A nanobody against the CRISPR protein Cmr5

The target was Cmr5, a small subunit of bacterial type III-B CRISPR complexes. Its site combined acidic and nonpolar helical side chains with a glycine-rich loop.

Target sequence: MNKKRIEEMIPIAMEILNSEKEEIKDIIQKKDGEKVLISKYDGYIASYGPTIRQSGLMQAVNFHENHKTGDRKKINDLIVNILKDSGFIGGDESSNLSKLVMNYDSDPAKKSKITILILEAITACKLAMRTFKKEKPEGGSHD

Starting nanobody: DVQLQASGGGSVQAGGSLRLSCVASQNIESFFFMGWYRQVPGSQRERVALIRPGETIYAGSVEGRFTISRDNAKNSIYLQMNNLKPEDSAVYYCRAVGSGSYWGQGTQVTVSS

Modelled complex:
């Protein structure tokens, strides 16, 4: 993991999380005049790295992409936006993380590189998200 | 607060050249990277060029025609745009990323056929 790349991605992740982009805007919501990180997305980002290590990159990305409600896909959209905007992947690369990873999967060196970049982007997301208040769970209620 | 002042836009005919300048209010060595972006009305802002220590990156549509450079002594970056095409017409924005992400006000580039 490259600390300098992570540090470069943090302000980019902050800008994207505060954006009006449709695919991203539900991750941070305004509640009682404050910007709040919605609890499910905090959980999804926290479990992403472990899922990659346990199941492999393609399985983890596809699991998030094919989520029934689409909520986990928003994390994929966040990751790919960070990677493209930072310039660590080309601007002409796919804006869909699943397709991006598929294009890299045929070459072991490219697969290793994109895995590291995705893990670094996840770390930057976690660090950026710490700057927001976290949604407080209500007693005994689901999501 | 970081301020970025972009200049050098204008009108030219296809095949012409322009040079954009962006002056930062602080030492540009403190930024992780700087870049040029462009936007046509009704479209999303797209990256044209990015510069960081030891690396430059270009959009495929401008590679070979545009050159980004920096001058630390003048706290400036530049975009030399050669062989301009009508599809290069846009508002061009300077950006710097460091402790945050900062944007200039933009400068209009118009290329007529």

All structures and effects on binding were computed rather than measured. Residues are numbered sequentially along each chain, not by an antibody scheme.

Initially, the nanobody's CDR1 loop rested on target Glu7, Glu8 and Ile12, while CDR2 reached Glu8 and the stretch from Ser86 to Phe88. CDR3 met target Pro11, Glu15 and Asp85. Each mutant was made from, and compared with, the best design so far, called the working design.

1. Phe32Tyr in CDR1 was predicted to bind far worse. The phenylalanine had lain against target Glu7 and Glu8, whereas the mutant could not be placed reliably. The added hydroxyl may have been hard to accommodate.

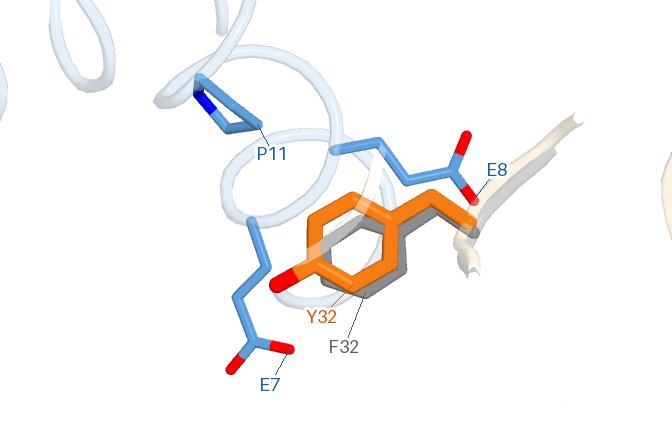
Phe32Tyr laid onto the earlier pose, with the old side chain gray, the new one orange, and target Glu7, Glu8 and Pro11 blue. In every panel, a dashed line is a polar contact in that particular model; the description keeps to bonds found in a majority of the models.

2. Ser99Arg in CDR3 left predicted affinity essentially unchanged and was not kept. Either residue only grazed target Pro11, so the new charge apparently found no partner, although nanobody Trp103 gained packing against target Glu15.

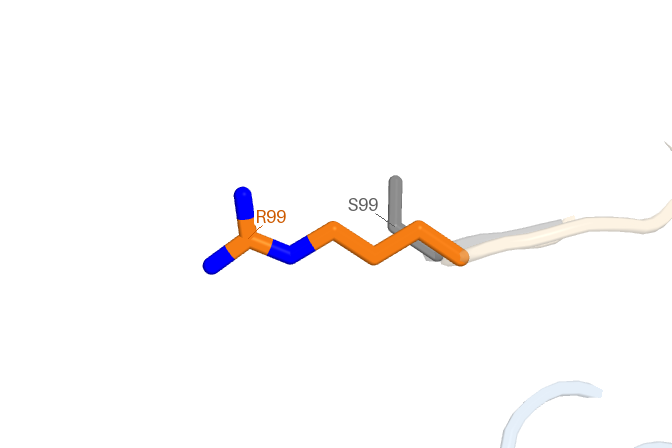
Ser99Arg, with no target residue near enough to draw.

3. With Ser101Asn in CDR3, computed binding went down sharply. Serine had touched and hydrogen-bonded to target Glu15. The larger amide perhaps fitted poorly there, but no dependable model of the complex emerged.

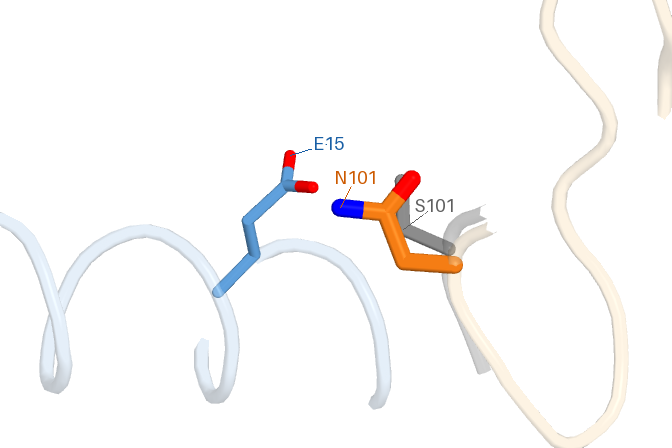
Ser101Asn superimposed on the earlier pose beside target Glu15.

4. Phe33Asn+Arg52Thr, in CDR1 and CDR2, came out far behind in the prediction. Position 33 exchanged packing on target Ile12 for hydrogen bonds to the Asp85 and Ser86 backbone. Position 52 lost its salt bridge to target Glu8, its bond to the Ser86 backbone and its contact with Phe88. Removing the arginine was plausibly costly, though neither mutation was tested alone.

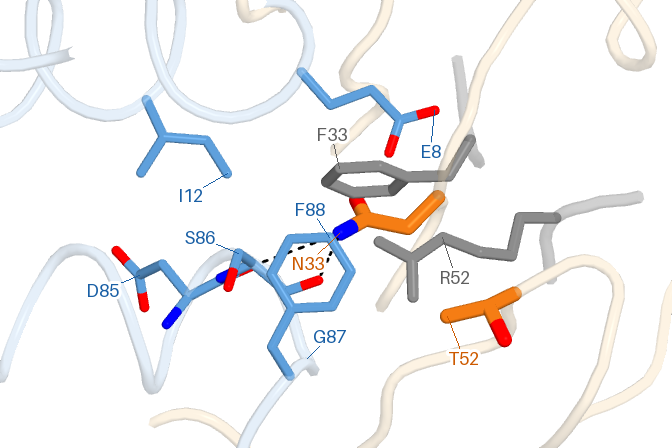
Phe33Asn+Arg52Thr with target Glu8, Ile12, Asp85, Ser86 and Phe88.

5. Gly100Met in CDR3 was expected to enhance affinity, and the mutant became the working design. Both residues merely brushed target Pro11, so contacts did not explain the gain. Replacing a flexible glycine may have steadied the loop.

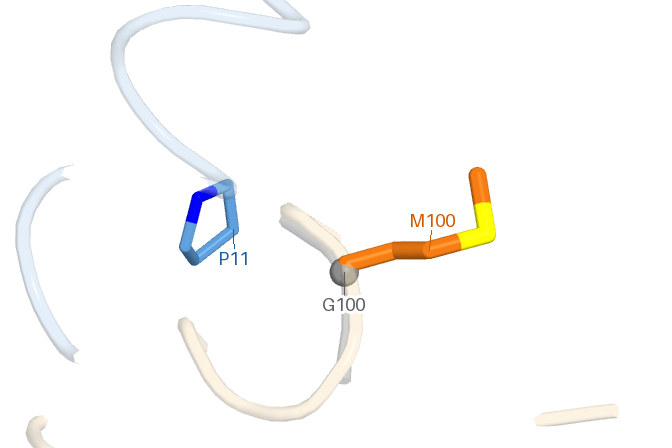
Gly100Met near target Pro11.

6. Arg95Lys in CDR3 lowered predicted affinity. Arginine had formed salt bridges with target Glu15 and Asp85, but lysine held only Glu15. The broad guanidinium group probably spanned these residues better than an amine of the same charge.

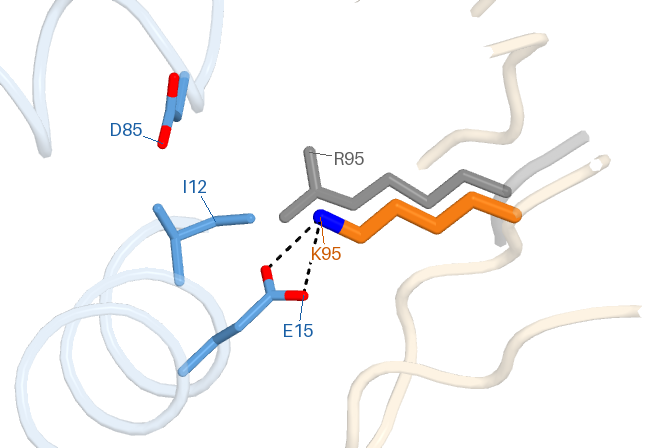
Arg95Lys with target Ile12, Glu15 and Asp85.

7. Gly98Asp in CDR3 was expected to reduce affinity greatly. The position stayed at the fringe of target Pro11, while nanobody Ser101 lost its packing against target Glu15. An altered loop shape or added negative charge near an acidic surface could have been responsible.

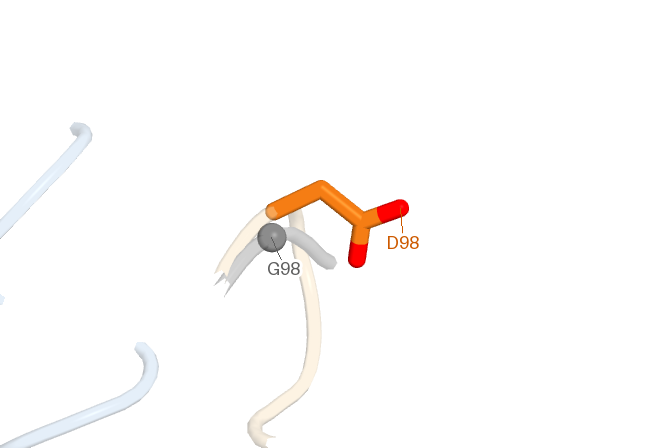
Gly98Asp, with no target residue within drawing distance.

8. Gly98Val was predicted to bind worse. Contact with target Pro11 remained marginal and offered no explanation. Since neutral and acidic replacements both fell behind, the loop may have needed glycine's backbone freedom here.

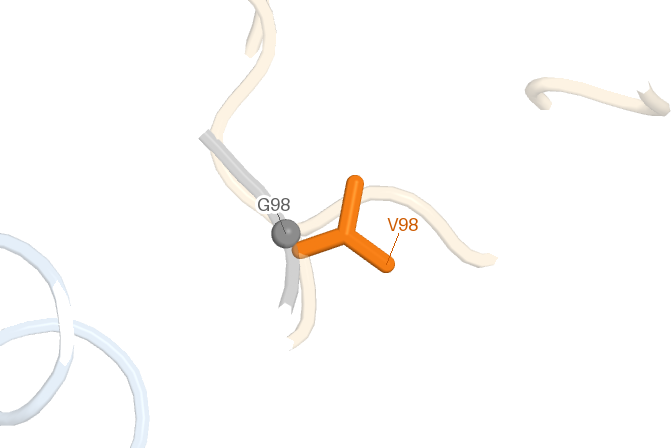
Gly98Val, with no target residue close enough to show.

9. Phe33Leu+Ser101Thr came out ahead in the prediction and joined Gly100Met in the working design. Leucine lay against target Ser86 instead of Ile12, and threonine kept the packing on target Glu15 without the hydrogen bond. Nanobody Arg47 traded a bond to the target's Lys84 backbone for packing on Lys84 and Asp85, nearing the like-charged Lys21. Nanobody Arg95 lost its salt bridge to target Asp85. A better overall fit may have outweighed the polar losses, but neither mutation could be credited alone.

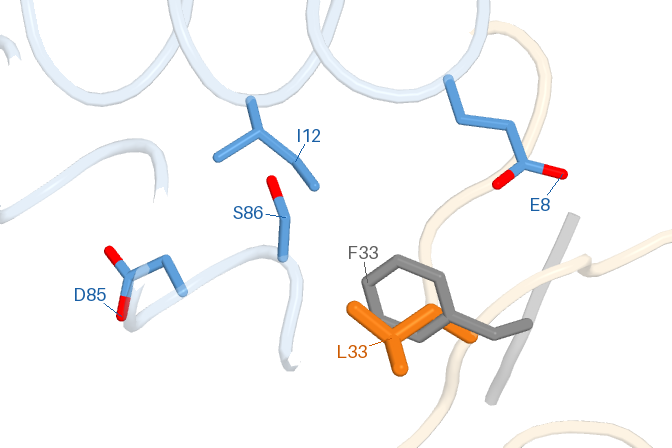
Phe33Leu with target Glu8, Ile12, Asp85 and Ser86.

10. For Val97Ile in CDR3, predicted affinity was lower. Valine had covered target Pro11 and Ile12, whereas isoleucine retained only Ile12. Nanobody Arg95 regained its salt bridge to target Asp85 but lost a hydrogen bond to that residue's backbone. The extra carbon seemingly disturbed a close fit, even though nanobody Thr101 gained a bond to target Glu15.

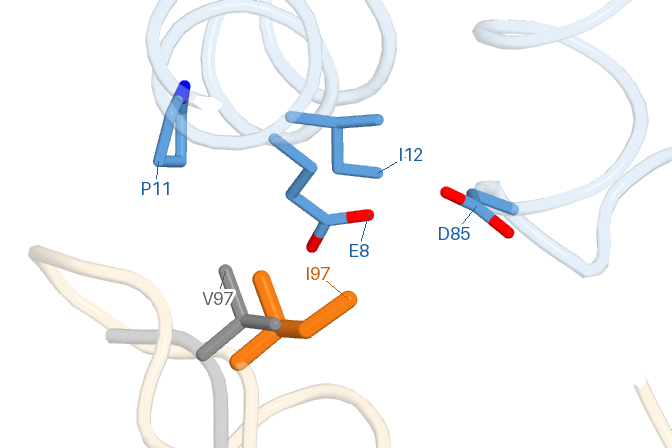
Val97Ile with target Glu8, Pro11, Ile12 and Asp85.

11. Leu50Lys+Ile57Gln in CDR2 sent computed binding steeply down. Where leucine had made little contact, lysine hydrogen-bonded to the backbone of target Lys84 and Asp85. Glutamine bonded to the target's Gly87 backbone but lost isoleucine's contact with Gly90, and nanobody Arg47 no longer packed against target Asp85. The new bonds may not have repaid the cost of stripping water from polar groups.

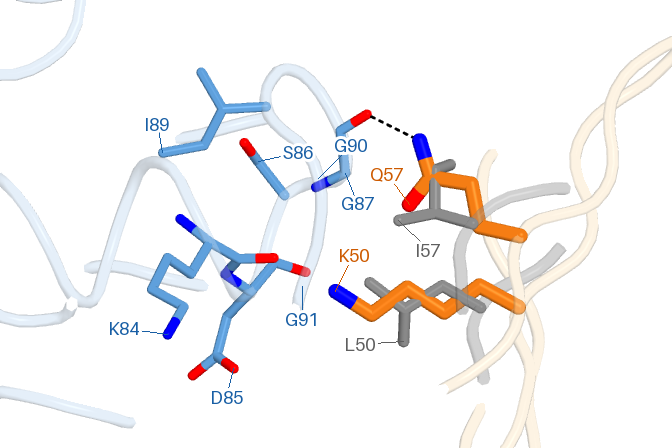
Leu50Lys+Ile57Gln with target Lys84, Asp85, Gly87 and Gly90.

12. Leu33Tyr+Glu55Asn, in CDR1 and CDR2, was predicted to bind much worse. Leucine had rested on target Ser86, and glutamate had skimmed Gly87. Tyrosine may have crowded the site, but the mutant's placement was too uncertain to assign a cause.

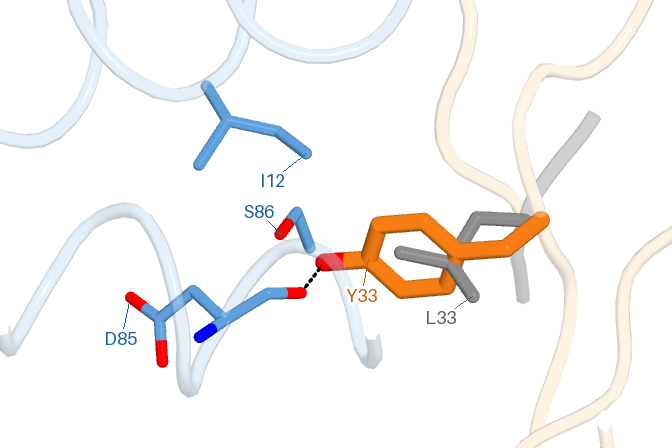
Leu33Tyr with target Ile12, Asp85 and Ser86.

13. With Glu55Asp+Val97Ile, predicted affinity was far lower. Position 55 had bordered target Gly87 and position 97 had covered Pro11 and Ile12, but the mutant had no reliable binding orientation. Because Val97Ile alone had cost less, shortening the glutamate probably added to the loss.

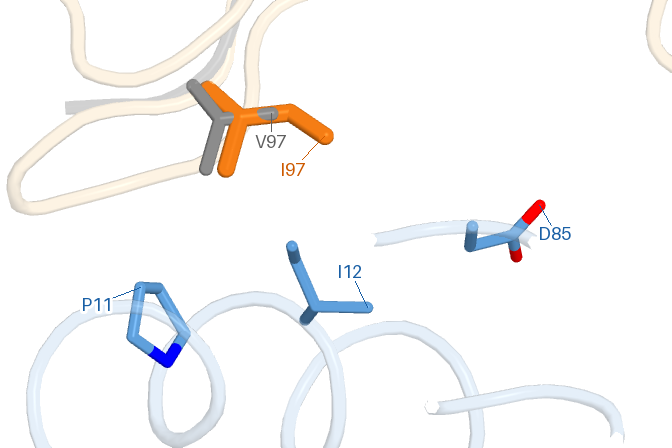
Val97Ile overlaid on the earlier pose with target Pro11, Ile12 and Asp85.

14. Leu50Ser came out behind in the prediction. Leucine had lightly touched target Lys84, Asp85 and Gly87, while serine reached only Gly87. Despite a new backbone hydrogen bond between nanobody Tyr58 and target Gly91, nonpolar bulk seemed preferable here.

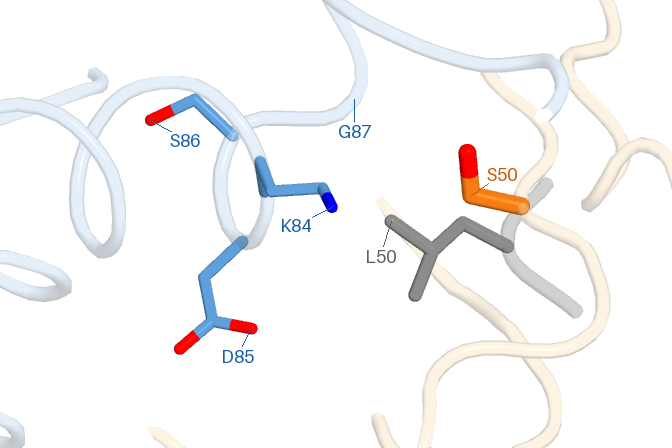
Leu50Ser beside target Lys84, Asp85, Ser86 and Gly87.

15. Thr101His was expected to reduce affinity severely. Histidine still leaned on target Glu15, but nanobody Arg95 lost its bond to the target's Asp85 backbone. As with asparagine earlier, the side chain may have been too large.

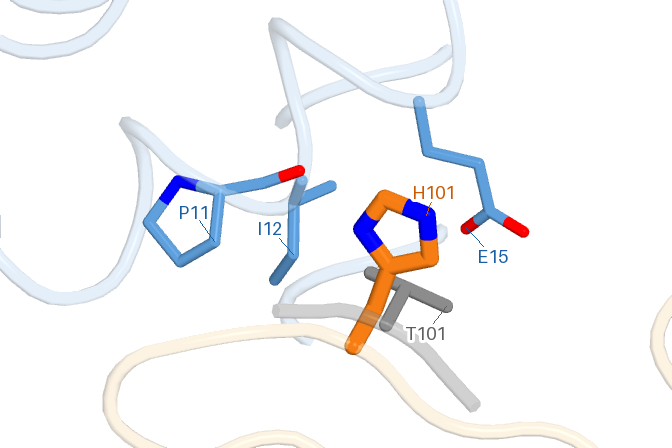
Thr101His with target Pro11, Ile12 and Glu15.

The best design overall carried Phe33Leu+Gly100Met+Ser101Thr. It was predicted to bind far better than the starting nanobody, and its interface was modelled with confidence.

Final nanobody: DVQLQASGGGSVQAGGSLRLSCVASQNIESFFLMGWYRQVPGSQRERVALIRPGETIYAGSVEGRFTISRDNAKNSIYLQMNNLKPEDSAVYYCRAVGSMTYWGQGTQVTVSS

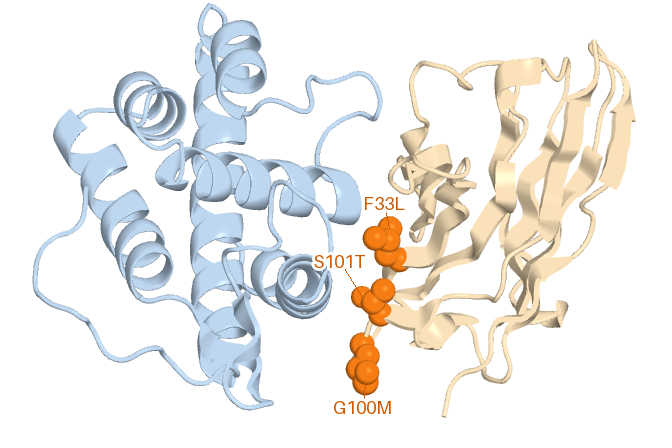
The final complex, with Cmr5 pale blue, the nanobody pale orange and the mutated side chains as orange spheres.

The predictions favored a binder that met this target's acidic residues and backbone with arginines. Nanobody Arg52 engaged target Glu8, Ser86 and Phe88, while nanobody Arg95 linked target Glu15 to the Asp85 backbone. The framework added contacts that no mutation tested directly: Tyr37 and Arg47 with target Asp85, Gln44 with target Glu23, and Trp103 with target Glu15.

Around these, the favored nanobody side chains were nonpolar: phenylalanine at 32 and valine at 97 over target Pro11 and Ile12, leucines at 33 and 50, and isoleucine at 57 against the glycine-rich loop. CDR3 fared best with glycine at 98, methionine at 100 and a small hydroxyl-bearing residue at 101. The preferences at 33, 52 and 57, and for threonine over serine at 101, rested on paired mutations. The predictions argued against extra bulk at 32, 97 and 98, against large residues at 101, and against exchanging nonpolar side chains for polar ones, even where these formed new hydrogen bonds.